Engineer: The target is the Bro-N domain-containing protein, or possibly one domain of it. The binder is an antibody Fv, with a heavy and a light chain. Residues are numbered sequentially along each chain, so these are not standard antibody numbers.

Target sequence: MENKKVYVGVRAAFDAEGRMIPKELTWEDGSIYEIDRILDIRQAAAMKAGGQGDRYTISVRGKQSYLFFERSTANSGNNIGRWFVERR

Starting sequence, heavy then light: VH: EVQLVESGGGLVQPGGSLRLSCAASGFILIDYVMHWVRQAPGKGLEWVGAINLILDVENYADSVKGRFTISADTSKNTAYLQMNSLRAEDTAVYYCARNPKYRGYGYFAYWGQGTLVTVSS VL: DIQMTQSPSSLSASVGDRVTITCRASQVISIRLAWYQQKPGKAPKLLIYAASSLQSGVPSRFSGSGSGTDFTLTISSLQPEDFATYYCQQGKSLPYTFGQGTKVEIK

Predicted starting complex, target first:
């Protein structure tokens, strides 16, 4: 069964090497969840439908989740992509 | 029509356990953060905890942390509050409440009618 | 944790009076403030969300104002059915917290 995407806000930092480090999720209801740490980052080659992105394995209050960054294909300057968590 | 119905309250001795249920209808439980709020007799409202079913993340008030557990059975569209090591100060009416899905200013438009838990020797 | 302080703790007023209840947050919460009405034996009922937005089905005599730390619920013309206890609640961060309540008695 295909998991549904739940789009979330993300506060991210960029380090001097240009790595994007997500720090907080803002849920649809406005709740904020801090990311304890990032356990793994994979290139999202499996995101086929016309996008590039990465899968972050994150820890939130000790629970692991997959956070996906879905790169924008638009040429719109400020919009580099969207973040989502999979609905089970 | 959105409805929340709590059940499972009753009389229990200190140190005992009780499980409350919150049966949801009119919406799909997994789409919402579900909360428990309690009210001791003659007292104000106290937030107890919440569960985000997508992240599988729970949050608890300090007064219940380590003793209470929130869970859900999405196939039954029902949330649960497992209460262990109960104390007299846990005596209250327990409500389940639903956070809004969008425009997220943590408020509760929908509440159940509550279920009374009495912890007494 | 964010503490919410309501004032007054109780009041008595006549039908038709303008009633004002205030709520103060111990930290800035922007507009993340809700007001509830609770009658004896009943669950709380949402009146106002986002400080000033009126919930569907709530009479227009109820209004909310404020931002930051200081908030006000106003009942422009008190009705007999408005006898209740009123609570404010911050929705900025967990744990969500409530004011201690304001009991409104109608003479």
């Amino acid at each position: 069964m295909e998991n549904k995407k739940v789009y979330v806000g993300v506060r991210a930092a960029f380090d001097a090497e240009g790595r994007m480090i997500p720090k907080e999720l803002t849920w649809e209801d406005g709740s904020i969840y801090e990311i304890d740490r990032i356990l793994d980052i994979r290139q999202a080659a499996a995101m086929k439908a016309g996008g590039q992105g990465d899968r972050y394995t994150i820890s939130v209050r000790g629970k692991q989740s997959y956070l996906f960054f879905e790169r924008s294909t638009a040429n719109s300057g400020n919009n580099i992509g969207r973040w989502f968590v999979e609905r089970r | 029509e959105v409805q929340l119905v709590e059940s499972g309250g009753g009389l229990v001795q200190p140190g005992g356990s009780l499980r409350l249920s919150c049966a949801a209808s009119g919406f799909i439980l997994i789409d919402y953060v579900m909360h428990w709020v309690r009210q001791a007799p003659g007292k104000g409202l106290e937030w107890v905890g919440a569960i985000n079913l997508i992240l599988d993340v729970e949050n608890y008030a300090d007064s219940v942390k380590g003793r209470f557990t929130i869970s859900a059975d999405t196939s039954k569209n029902t949330a649960y509050l497992q209460m262990n090591s109960l104390r007299a100060e846990d005596t209250a009416v327990y409500y389940c409440a639903r956070n809004p899905k969008y425009r997220g200013y943590g408020y509760f438009a929908y509440w159940g009618q509550g279920t009374l838990v009495t912890v007494s020797s | 944790d964010i503490q919410m302080t309501q004032s007054p703790s109780s009041l008595s007023a006549s039908v038709g009076d303008r009633v004002t209840i205030t709520c103060r947050a111990s930290q800035v919460i922007s507009i993340r403030l809700a007001w509830y009405q609770q009658k004896p034996g009943k669950a709380p009922k949402l009146l106002i969300y986002a400080a000033s937005s009126l919930q569907s089905g709530v009479p227009s005599r109820f209004s909310g104002s404020g931002s930051g730390t200081d908030f006000t619920l106003t009942i422009s013309s008190l009705q007999p059915e408005d006898f209740a206890t009123y609570y404010c609640q911050q929705g900025k961060s967990l744990p969500y917290t409530f004011g201690q309540g304001t009991k409104v008695e109608i003479k």

How does the starting design sit?

Analyst: One caution first: the structures and the binding effects here all come from models, not measurements, so experiments could disagree. In the predicted complex, the heavy chain does the work. Its CDR-H2 lies over a patch of target strands where greasy and aromatic residues (L25, W27, Y33, V60) sit beside basic ones (R61, K63, R87). Heavy I54 and L55 both rest on the target's W27, and L55 also reaches L25 and Y33. Heavy N52 touches W27 and Y33 and hydrogen-bonds to Y33. Heavy V57 sits against Y33, V60 and R61, while heavy D56 pairs its negative charge with K63. The backbone of heavy E58 and the side chain of heavy N59 reach R61. At the edges, heavy D31 in CDR-H1 forms a salt bridge with R87, and heavy N99 in CDR-H3 hydrogen-bonds to D29.

Engineer: The first step is the edit N52S on the heavy chain, in the middle of CDR-H2. What is at stake?

Analyst: Heavy N52 lies against the target's W27 and Y33 and hydrogen-bonds to Y33. Serine is also polar, but smaller. The edit is predicted to diminish binding by a large margin, so the parent sequence stays as it was. The model gives no placement of S52 that can be trusted, so the contacts cannot explain the drop. One possible reason is that serine is too short to replace what asparagine does between those two rings.

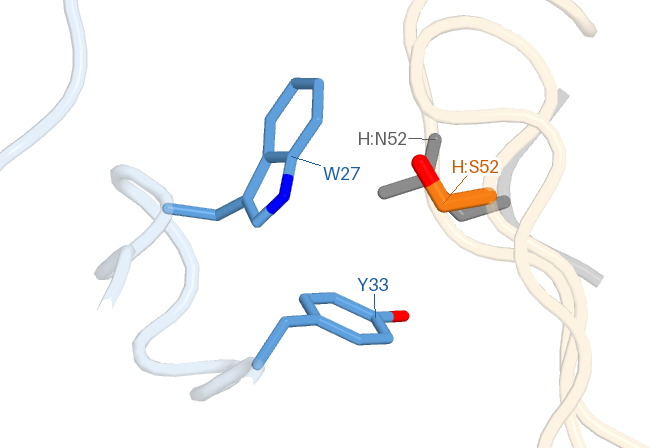
Close-up of heavy N52S, with the old side chain in gray, the new one in orange and the target's W27 and Y33 in blue. The close-ups each come from a single predicted structure, whose polar contacts are dashed; only those that persist from model to model count as bonds in the text.

Engineer: Next is V33I, in heavy CDR-H1. It adds a single carbon to a greasy side chain. What does the valine do?

Analyst: Very little: it only grazes the target's W27, D29 and Y33. The edit is predicted to boost binding, a plain gain, and I33 is carried forward into the parent sequence. The isoleucine now rests properly on W27, and heavy I54 picks up a contact with V85. The likely reason is that the larger greasy side chain covers more of the tryptophan.

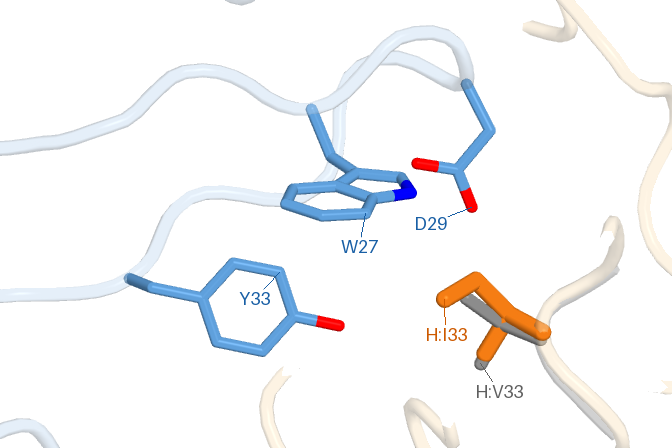
Close-up of heavy V33I, with the target's W27, D29 and Y33.

Engineer: With I33 in place, the next step is I54D in CDR-H2. There are arginines nearby, so could an acid find a partner?

Analyst: Heavy I54 sits on the target's W27 and V85, with R87 close by. Despite those arginines, the edit is predicted to diminish binding greatly, and I54 stays. D54 still touches W27 and R87, and its side chain hydrogen-bonds to the backbone of R88. Elsewhere, heavy I30 loses its contact with R87, while heavy K101 ends up near that same positive residue. The probable cause is that a charged group is a poor substitute for a greasy one against W27 and V85.

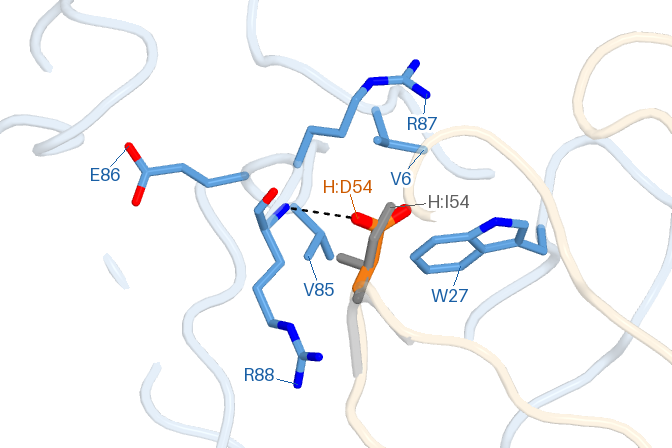
Close-up of heavy I54D, with the target's V6, W27, V85, E86, R87 and R88.

Engineer: Back to heavy position 33, this time with I33H. Histidine brings a ring and the ability to hydrogen-bond.

Analyst: The isoleucine it replaces has one clear contact, with the target's W27. Histidine does find hydrogen bonds, to W27 and D29, and it keeps touching W27.

Engineer: So does that help?

Analyst: No. The step is predicted to diminish binding by a wide margin, and I33 remains. Heavy Y102 also loses its contact with E28, although heavy N59 gains a hydrogen bond to R61. It seems that the new polar contacts do not repay the loss of a purely greasy side chain on the tryptophan.

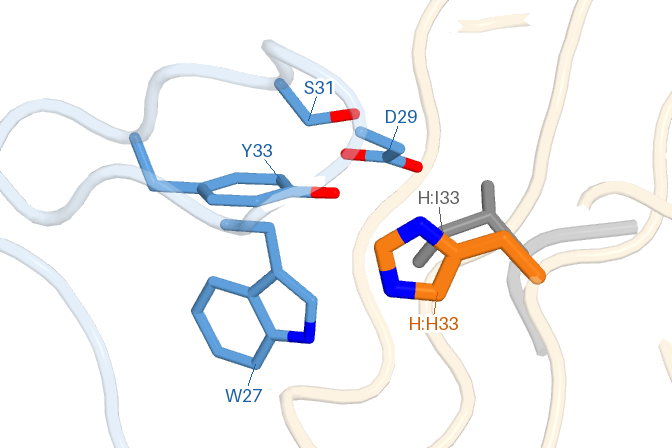
Close-up of heavy I33H, with the target's W27, D29, S31 and Y33.

Engineer: Then L55F, again in CDR-H2. Both residues are greasy, but phenylalanine is larger and aromatic.

Analyst: Heavy L55 touches more of the greasy patch than any of its neighbors: L25, W27, Y33 and V85 on the target. A large loss follows, as the edit is predicted to diminish binding severely. The parent sequence keeps L55. No reliable placement of F55 comes out of the model, so there are no new contacts to interpret. The ring may simply be too bulky for a spot that leucine already fills.

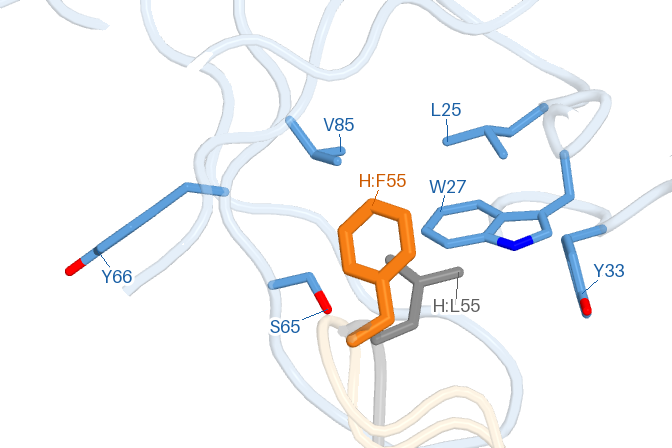
Close-up of heavy L55F, with the target's L25, W27, Y33, S65, Y66 and V85.

Engineer: Now a gentler edit, E58D. The charge stays and the side chain gets shorter.

Analyst: Heavy E58 hydrogen-bonds to the target's R61 through its backbone, and its side chain forms a salt bridge with K63. This edit is predicted to leave binding about where it was, and E58 is kept. D58 retains the backbone bond to R61 but loses the salt bridge, and heavy I30 drops a contact with R88. The salt bridge to K63 therefore appears to contribute little at this position.

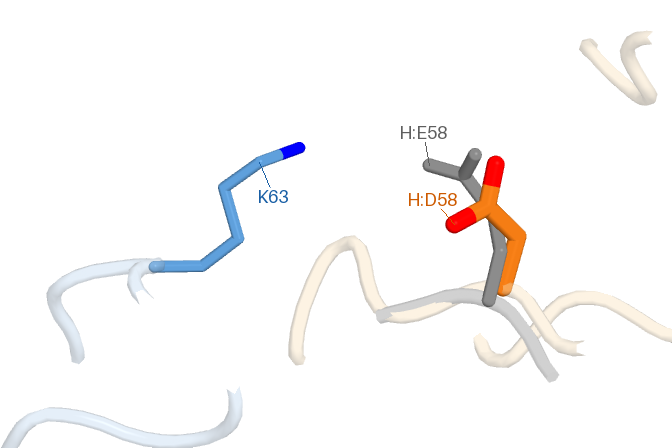
Close-up of heavy E58D, with the target's K63.

Engineer: Two residues earlier, D56W replaces an acid with a large aromatic.

Analyst: Heavy D56 holds the target's K63 twice, with a backbone hydrogen bond and a side-chain salt bridge. The exchange is predicted to diminish binding, a plain loss, so D56 stays. W56 turns up against R88 instead, and both links to K63 are gone. Contacts from heavy I30 to R87, N99 to D29 and Y102 to E28 disappear as well. Losing the negative charge opposite a lysine is the likeliest reason.

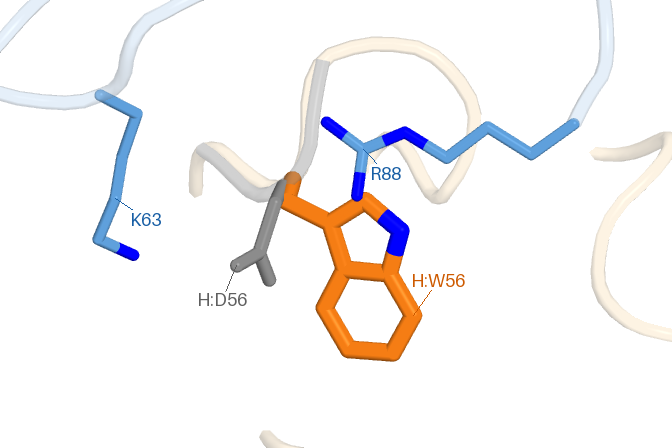
Close-up of heavy D56W, with the target's K63 and R88.

Engineer: Position 33 comes up again with I33Y. Tyrosine is common in antibody binding sites, and this one would face a tryptophan.

Analyst: As before, the isoleucine being replaced rests on the target's W27. Tyrosine is predicted to diminish binding, though less drastically than histidine did, and I33 holds its place. Y33 on the heavy chain touches and hydrogen-bonds to both W27 and E28. In exchange, contacts from heavy I30 to R87 and V57 to V60 are lost, as is the salt bridge from E58 to K63. Again, a polar ring seems to suit this spot less well than a compact greasy side chain.

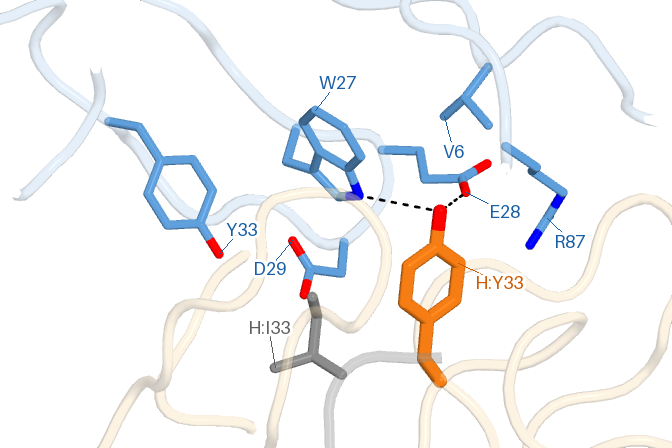
Close-up of heavy I33Y, with the target's V6, W27, E28, D29, Y33 and R87.

Engineer: On to CDR-H3 with R103G, which removes a whole side chain.

Analyst: Heavy R103 meets the target's E28 through a hydrogen bond between the two backbones. Taking the side chain away is predicted to boost binding, a plain improvement, and G103 joins I33 in the parent sequence. The contacts do not explain it. G103 only brushes E28 and D29, the backbone bond is gone, and heavy I30 and I54 each lose a contact, with R88 and V85.

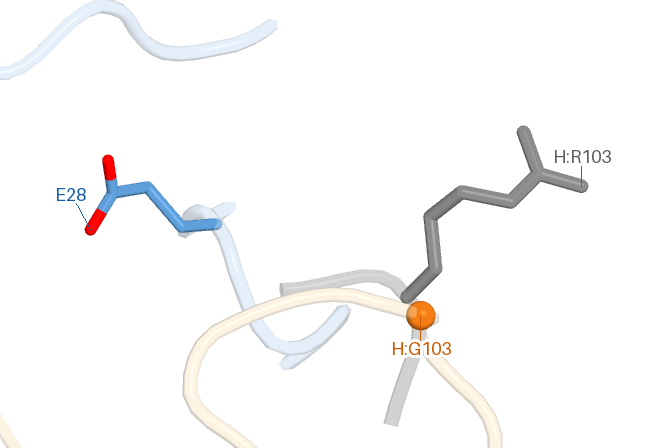
Close-up of heavy R103G, with the target's E28.

Engineer: The next step is V57L, a slightly larger greasy residue in CDR-H2. A similar enlargement helped at position 33.

Analyst: Heavy V57 lies among the target's Y33, V60, R61 and K63. Here the added size is predicted to diminish binding, and V57 is retained. L57 still touches Y33, V60 and K63, but not R61. Heavy L55 loses L25 and V85, and heavy K101 loses a backbone bond with D29. The extra bulk probably disturbs neighbors that were already well placed.

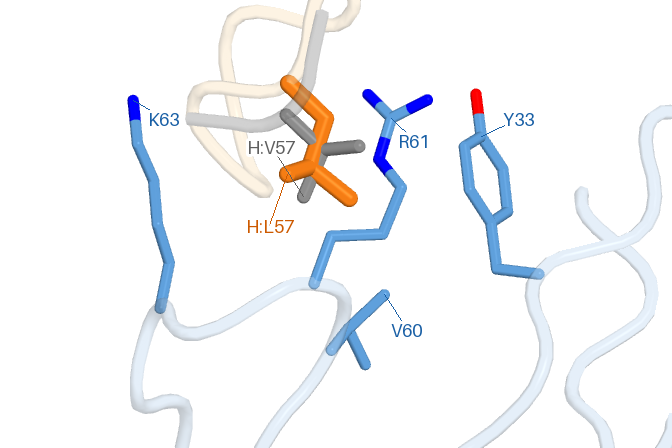
Close-up of heavy V57L, with the target's Y33, V60, R61 and K63.

Engineer: Position 52 returns with N52F. If serine was too small, what about a large aromatic beside W27 and Y33?

Analyst: The asparagine still touches both of those target residues and hydrogen-bonds to Y33. Phenylalanine is predicted to diminish binding by a large margin too, so N52 stays. F52 does lie against L25, W27 and Y33, and light R32 gains a hydrogen bond to the backbone of G30. But the bond to Y33 is lost, and heavy L55 is no longer in contact with L25 or W27. The likely problem is a large ring that cannot make asparagine's polar contact and takes over leucine's space.

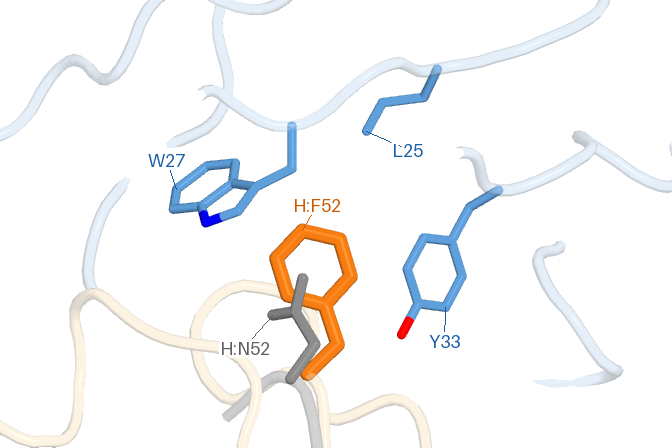
Close-up of heavy N52F, with the target's L25, W27 and Y33.

Engineer: In CDR-H3, the edit N99L gives up a polar side chain next to an acidic target residue.

Analyst: Heavy N99 has one contact, a hydrogen bond to the target's D29. Losing it might look costly, yet the edit is predicted to boost binding, again plainly. L99 enters the parent sequence alongside I33 and G103. The leucine rests against D29, heavy I33 now also touches Y33, and heavy K101 forms a salt bridge with E28. Any of these might contribute, but the contacts do not show which one matters.

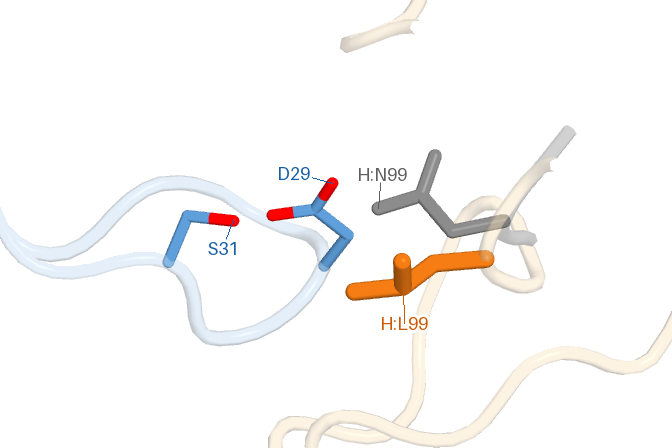
Close-up of heavy N99L, with the target's D29 and S31.

Engineer: Now V57D. With R61 and K63 nearby, an acid looks plausible.

Analyst: The valine sits against those two and also against the target's Y33 and V60. Even so, the edit is predicted to diminish binding greatly, and V57 stays. D57 does form a salt bridge with R61, but it no longer touches V60 or K63. The likely reason is that a charged side chain is a poor match for greasy V60, and the new salt bridge does not make up for it.

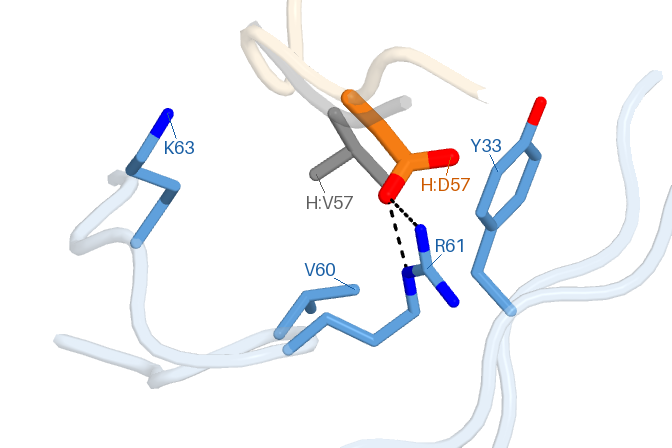
Close-up of heavy V57D, with the target's Y33, V60, R61 and K63.

Engineer: G103R restores the arginine that an earlier step removed. Does it undo that gain?

Analyst: Heavy G103 barely meets the target, at E28 only. Putting arginine back is predicted to make no real difference, and the parent sequence keeps glycine. R103 also just grazes E28. Heavy K101 loses its salt bridge with E28, while heavy I54 gains V6 and V85. The benefit of glycine may therefore depend on what surrounds it, since L99 was not yet present when the arginine was first removed.

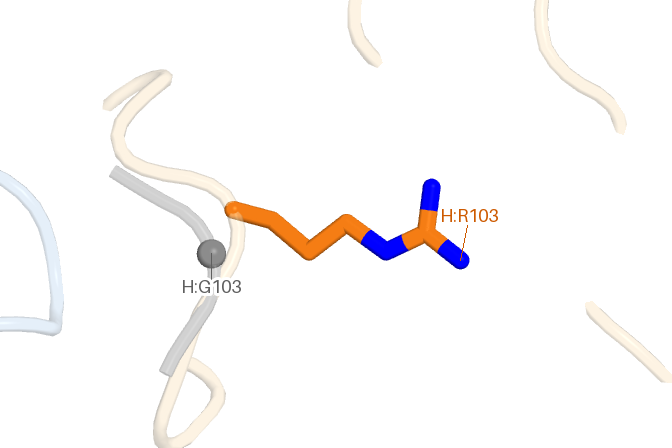
Close-up of heavy G103R, where no target residue is close enough to be drawn.

Engineer: And Y105F, which takes one hydroxyl group off a CDR-H3 tyrosine?

Analyst: Heavy Y105 has only a marginal contact with the target's D29. The edit is predicted to leave binding essentially unchanged, and Y105 stays. F105 grazes D29 in the same way, so the hydroxyl seems to have no important role at the interface.

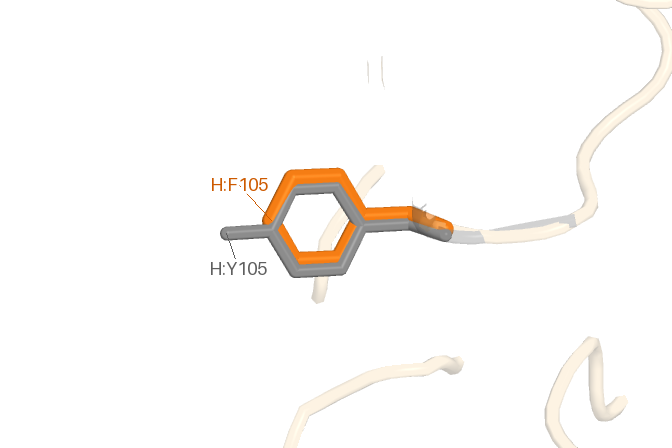
Close-up of heavy Y105F, where no target residue is close enough to be drawn.

Engineer: Which sequence comes out best overall?

Analyst: The parent sequence as it now stands, which carries V33I + R103G + N99L, all on the heavy chain. Together they are predicted to boost binding by a large margin over the starting design.

Final sequence, heavy then light: VH: EVQLVESGGGLVQPGGSLRLSCAASGFILIDYIMHWVRQAPGKGLEWVGAINLILDVENYADSVKGRFTISADTSKNTAYLQMNSLRAEDTAVYYCARLPKYGGYGYFAYWGQGTLVTVSS VL: DIQMTQSPSSLSASVGDRVTITCRASQVISIRLAWYQQKPGKAPKLLIYAASSLQSGVPSRFSGSGSGTDFTLTISSLQPEDFATYYCQQGKSLPYTFGQGTKVEIK

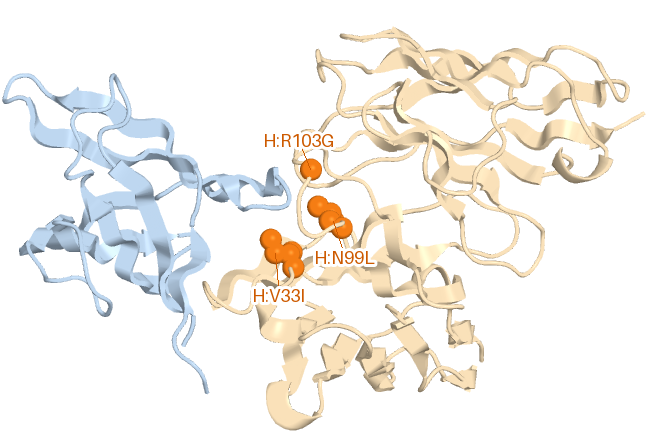
The whole final complex, with the target in pale blue, the binder in pale orange and the side chains that differ from the start as orange spheres.

Engineer: What does this target want from a binder?

Analyst: The predictions favor a heavy chain whose CDR-H2 covers the strand patch, with compact greasy side chains around W27. Leucine at 55 and isoleucine at 54 fit that role, as does isoleucine at 33 in CDR-H1, where valine, histidine and tyrosine all do worse. Position 57 favors valine: leucine costs binding, and aspartate costs more.

Heavy 52 favors asparagine, which is polar and mid-sized, over both smaller serine and larger phenylalanine. Heavy 56 favors an acid facing K63, at least over tryptophan, the only alternative tried. Position 58 accepts glutamate or aspartate equally.

In CDR-H3, leucine is favored over asparagine at 99. Glycine at 103 helps in one setting and makes no difference in another, so that lesson is tentative. Position 105 tolerates losing its hydroxyl.

What the predictions advise against is placing an acid among the greasy contacts just because arginines are near, or forcing a large ring into positions 52 or 55. They also warn against counting contacts: several edits gain hydrogen bonds or a salt bridge and are still predicted to bind less well.